The binder, an antibody Fv, covered a loop-rich surface of a predicted nucleotidyltransferase from Geotoga petraea, along with the edges of nearby helices and a strand.

Target sequence: MNKNIKNEIEKITNKIKDTENIKKIYLFGSYAYGNPNINSDIDLCIISDGNKRKIEIMNDIREKIGYSIDYPLDIIVYKPEEFIERANSKTSLENKISNNGVVIYEKRAS

Starting design: VH: QVQLQESGPGLVKPSQTLSLTCSFSGFSLSLSQSIFGWIRQPSGKGLEWLAWIENNDYKYYNPSLKSRLTISKDTSKNQVSLKITSVTAADTAVYFCAHRPYFDQSSDYWGQGTLVTVSS VL: DIQMTQSTSSLSASVGDRVTITCRASQSIDDLLNWYQQKPGKAVKLLIYYTDKLASGVPSRFSGSGSGTDYTLTISSLQQEDFATYFCQQFDSSSLTFGQGTKLEIK

The patch centred on the target loop from G66 to P72. Around it lay target I38 and N39 in another loop, L73 in the strand, and the helical residues K11, K15, M58, R62 and E63. Numbering runs sequentially along each chain and follows no antibody scheme. All structures and effects came from computation, not from experiment. Each mutant was built on the best design so far, the incumbent, and compared with it.

## Mutant 1: heavy R100->F

Heavy R100->F, in CDR-H3, was predicted to diminish binding sharply. The arginine had hydrogen-bonded to the backbone of target Y67 and I69, rested against Y67 and formed a salt bridge with D70. The mutant could not be placed reliably, but a phenyl ring offers neither the charge nor the donors those bonds require.

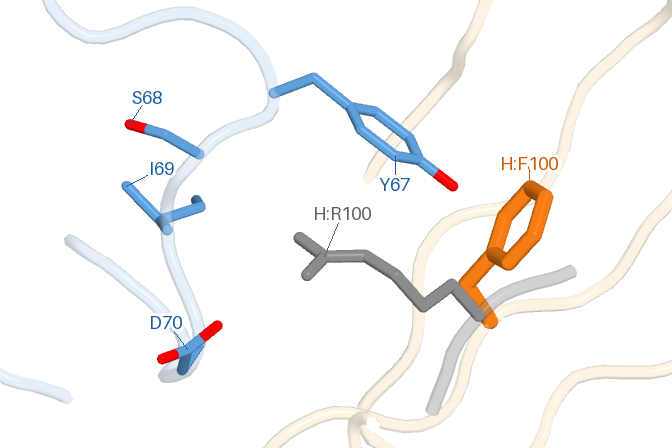
Heavy R100->F is laid onto the incumbent's pose, with the old side chain gray, the new one orange and target Y67, S68, I69 and D70 blue. Throughout, dashed lines are the polar contacts of just the one model drawn; the text follows the consensus of the predictions, so the two can differ.

## Mutant 2: light Y50->D

With light Y50->D in CDR-L2, the Fv was predicted to bind far more weakly. The tyrosine had hydrogen-bonded to target K11 and D70. No dependable pose emerged; aspartate may have fallen short of these partners while bringing negative charge toward D70.

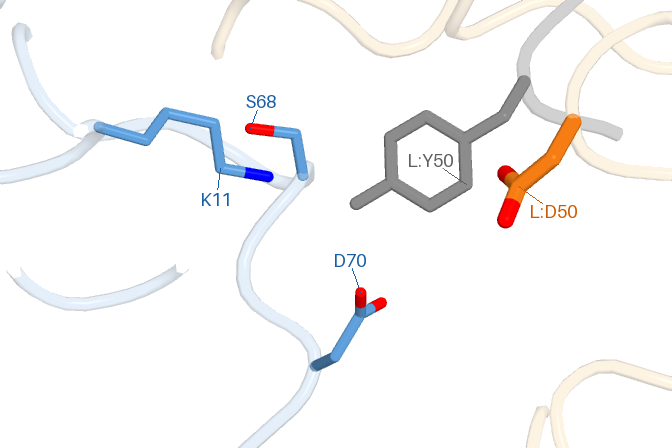
Light Y50->D is shown with target K11, S68 and D70.

## Mutant 3: heavy Y102->V

The CDR-H3 swap heavy Y102->V was expected to reduce affinity greatly. The ring had lain along target I69, D70, Y71 and P72. Valine's placement was uncertain, but such a small, branched side chain probably could not cover that stretch.

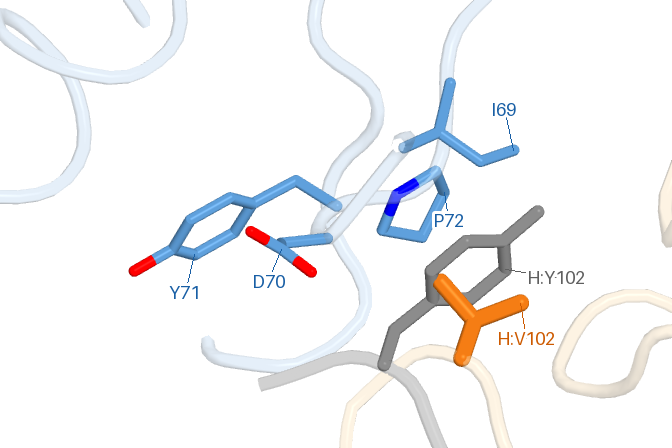
Heavy Y102->V appears beside target I69, D70, Y71 and P72.

## Mutant 4: light Y50->V

Light Y50->V was predicted to diminish binding, though less severely than aspartate had. Valine has no hydroxyl to bond with target K11 or D70, and the modelled complex was unreliable. Its neutrality near target D70 may explain the milder penalty.

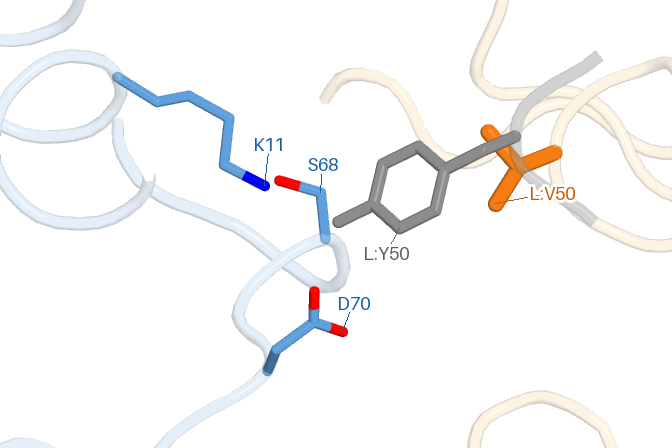
Target K11, S68 and D70 are drawn around light Y50->V.

## Mutant 5: heavy Y60->I

The mutant carrying heavy Y60->I, in CDR-H2, was predicted to bind much more weakly. The tyrosine had leaned on target R62. A flat aromatic face generally suits arginine better than a branched aliphatic group does, although no trustworthy pose was available to support that reading.

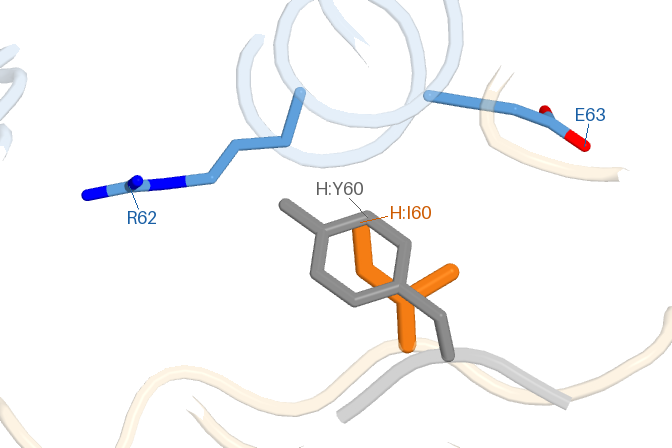
Heavy Y60->I is shown near target R62 and E63.

## Mutant 6: light F91->P

In CDR-L3, light F91->P was expected to reduce affinity steeply. The phenylalanine had pressed against target Y67 and S68. The new arrangement was unresolved, but proline removed that aromatic surface and may also have distorted the binder's loop.

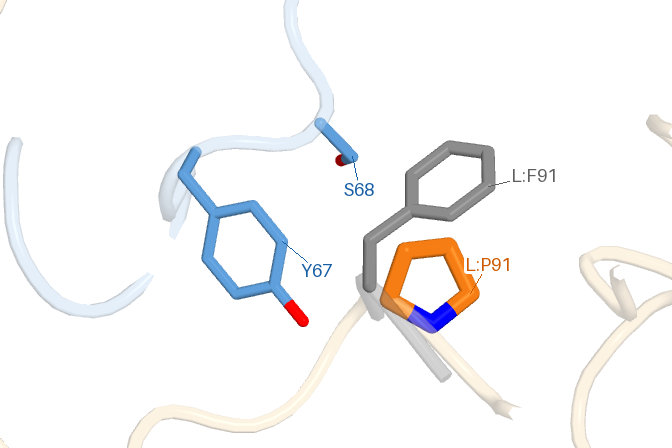
Light F91->P appears with target Y67 and S68.

## Mutant 7: heavy F103->Q

Heavy F103->Q, in CDR-H3, was predicted to boost binding and became the incumbent. Glutamine kept the main-chain hydrogen bond with target D70 and the packing against Y71, while giving up the ring's contacts with target I38, N39 and P72. Target D70 also lost its salt bridge to heavy R100 and its hydrogen bond to light Y50. These losses did not explain the gain, though a polar side chain may have suited the surroundings of target N39.

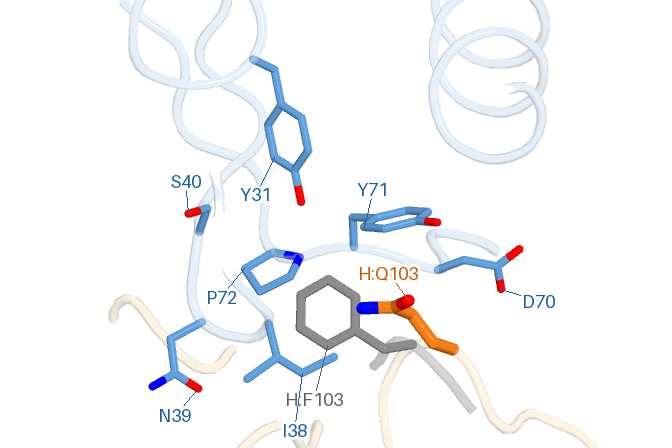
Heavy F103->Q is shown among target residues including I38, N39, D70, Y71 and P72.

## Mutant 8: heavy R100->Y

Made on the new incumbent, heavy R100->Y was predicted to diminish binding severely. Even without its salt bridge, the arginine had still bonded to the backbone of target Y67 and I69. Tyrosine, like phenylalanine, gave no credible pose, suggesting that a ring with a hydroxyl could not replace the guanidinium group.

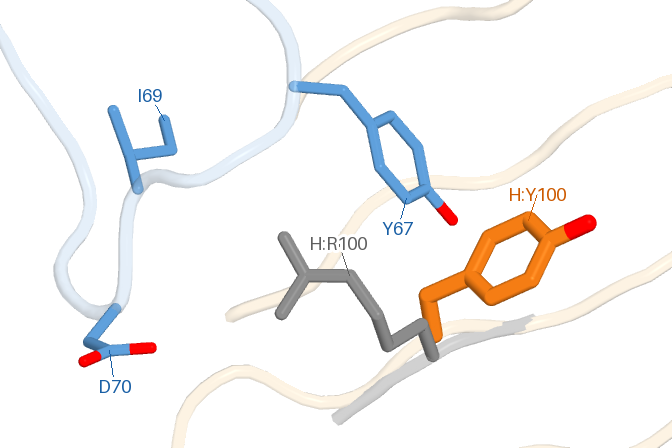
Heavy R100->Y is overlaid on the incumbent's pose beside target Y67, I69 and D70.

## Mutant 9: heavy N56->K

The CDR-H2 swap heavy N56->K was expected to enhance affinity and was carried forward with heavy Q103. Asparagine had hydrogen-bonded to the backbone of target L73. Lysine instead formed salt bridges with target D41 and D74 and lay against P72, so its reach and charge appeared to suit this acidic edge.

Elsewhere, target D70 regained its salt bridge with heavy R100 and picked up a hydrogen bond from the heavy Q103 backbone. Heavy Y60 lost a hydrogen bond to target R62, and light L32 lost its packing against target S68.

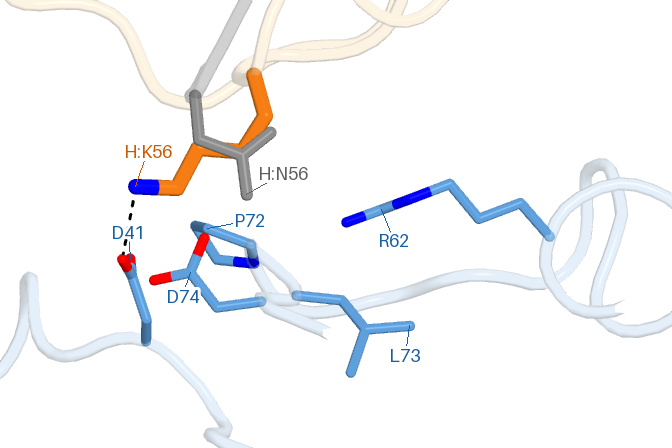
Heavy N56->K is shown with target D41, R62, P72, L73 and D74.

## Mutant 10: light S94->K

With light S94->K in CDR-L3, the design was predicted to bind far more weakly. Serine had held target E63 through main-chain and side-chain hydrogen bonds; lysine stayed against E63 but exchanged these for a salt bridge. The heavy K56 bridge to target D74 disappeared, as did backbone bonds from heavy Q103 to target D70 and from light S93 to target Y67. New contacts at heavy Q103, light L32 and light Y50 apparently did not compensate.

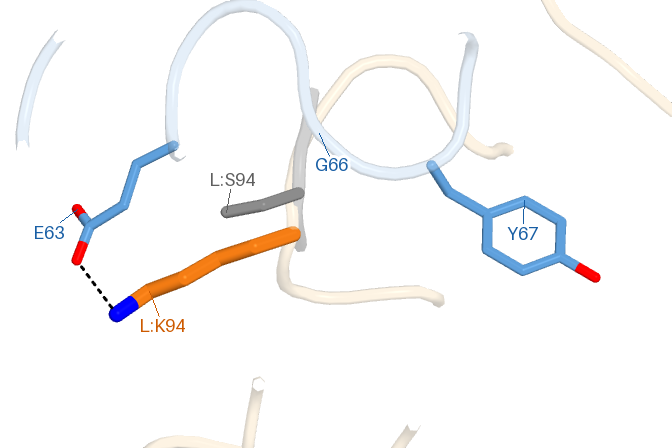
Light S94->K appears beside target E63, G66 and Y67.

## Mutant 11: heavy Y58->E

Heavy Y58->E, in CDR-H2, was expected to reduce affinity substantially. The tyrosine had covered target M58 and R62. Glutamate could in principle pair with that arginine, but no convincing complex was obtained, and the ring's broad packing surface probably mattered more than charge.

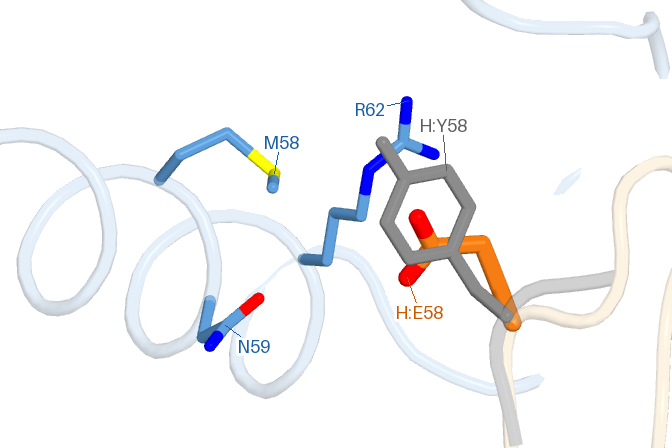
Heavy Y58->E is laid onto the incumbent's pose near target M58, N59 and R62.

## Mutant 12: heavy Y102->H

Heavy Y102->H was predicted to diminish binding strongly. With its pose uncertain, it was unclear whether histidine retained any of the packing along target I69 to P72. Taken with the valine mutant, this suggested that the site favored a large ring over smaller side chains, even aromatic ones.

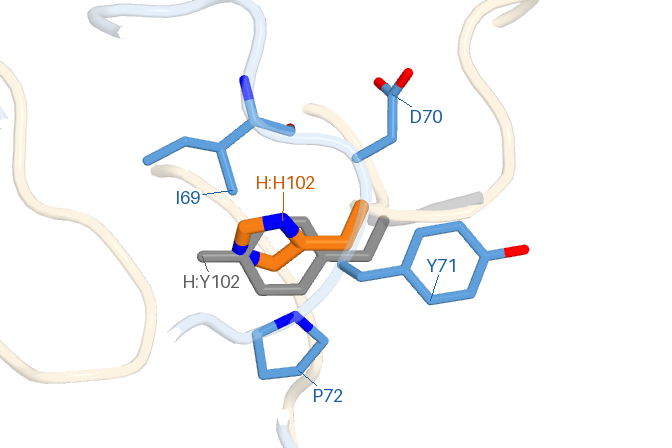
Target I69, D70, Y71 and P72 are drawn beside heavy Y102->H.

## Mutant 13: heavy I35->M

The CDR-H1 mutant heavy I35->M was predicted to bind much more weakly. Methionine touched target Y67 and I69 just as isoleucine had. Light Y50 regained its hydrogen bond to target D70, but backbone bonds from heavy Q103 to target D70 and from light S93 to target Y67 were lost. The local contacts did not explain the drop; the longer side chain may have shifted how the target loop was seated.

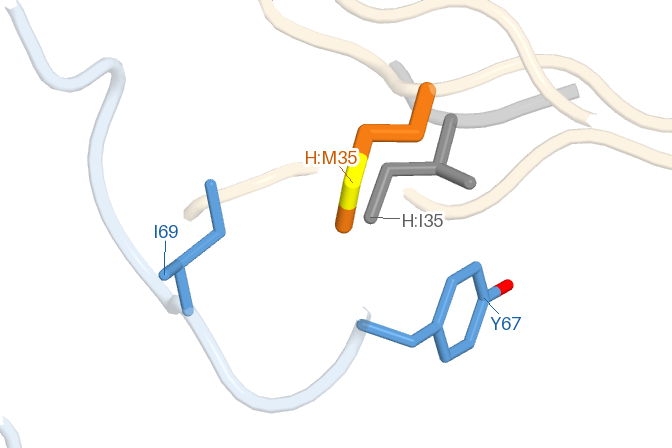
Heavy I35->M is shown with target Y67 and I69.

## Mutant 14: light S93->P

Light S93->P, in CDR-L3, was expected to reduce affinity markedly. Serine's main-chain hydrogen bond with target Y67 gave way to proline packing against target K64. Light S94 lost its backbone bond with target E63, light D92 its salt bridge with target K15, and light Y50 its bond to target K11. Heavy Q103 and Q105 gained bonds to the target backbone at I38 and S68, respectively. Proline, rigid and lacking an amide hydrogen, plausibly upset the light chain's fit.

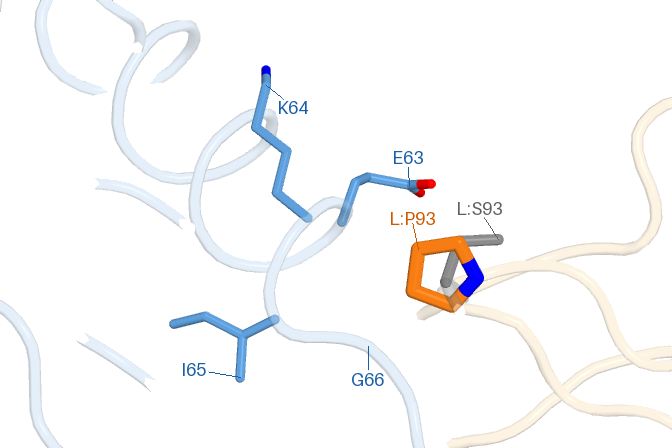
Light S93->P appears with target E63, K64, I65 and G66.

## Mutant 15: light L32->Y

Light L32->Y, in CDR-L1, was predicted to boost binding greatly and became the incumbent. Leucine had only grazed target K15, whereas tyrosine settled against both K15 and S68. The larger ring seemed to fill the space between the target's helix and central loop, outweighing the loss of a salt bridge between heavy E54 and target R62.

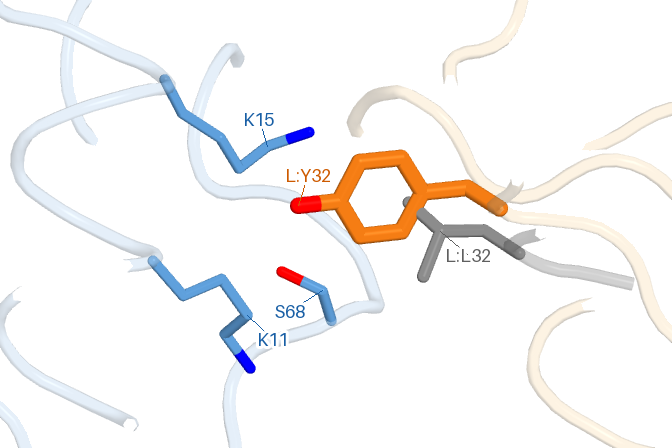
Light L32->Y is shown near target K11, K15 and S68.

## The resulting design

The best design combined heavy F103->Q, heavy N56->K and light L32->Y. It was predicted to bind far more tightly than the start, and its interface was modelled with confidence.

Final sequence: VH: QVQLQESGPGLVKPSQTLSLTCSFSGFSLSLSQSIFGWIRQPSGKGLEWLAWIENKDYKYYNPSLKSRLTISKDTSKNQVSLKITSVTAADTAVYFCAHRPYQDQSSDYWGQGTLVTVSS VL: DIQMTQSTSSLSASVGDRVTITCRASQSIDDYLNWYQQKPGKAVKLLIYYTDKLASGVPSRFSGSGSGTDYTLTISSLQQEDFATYFCQQFDSSSLTFGQGTKLEIK

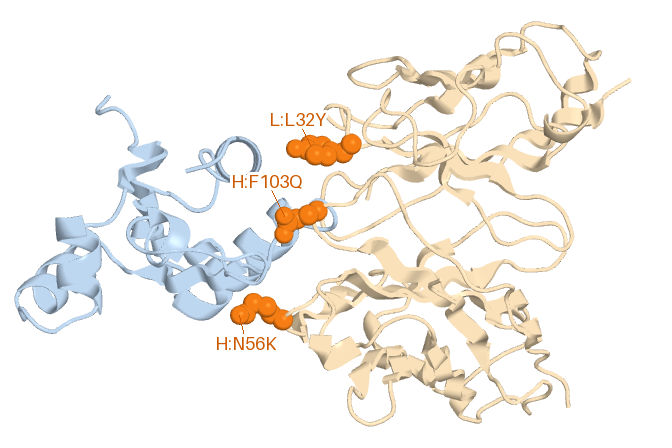
The whole final complex is shown with the target pale blue, the binder pale orange and the side chains that differ from the start as orange spheres.

## What this target wanted

The predictions favored a close fit around the target loop from Y67 to P72. Heavy R100 supplied backbone hydrogen bonds and a positive partner for target D70, heavy Y102 and light F91 supplied broad rings, and isoleucine was preferred to methionine at heavy 35. Glutamine outperformed phenylalanine at heavy 103, for reasons the contacts left open.

Around that centre, the models favored lysine at heavy 56, facing target D41 and D74, and tyrosines along the target's helices: heavy Y58 and Y60 by target M58, R62 and E63, light Y50 by target K11, and light Y32 by target K15. Serines at light 93 and 94 preserved main-chain bonds to target Y67 and E63.

The predictions argued against replacing heavy R100 with an aromatic, shrinking the interface tyrosines or putting proline at light 91 or 93. They also disfavored acids at light 50 and heavy 58, and lysine at light 94, where a new salt bridge came at the expense of backbone hydrogen bonds.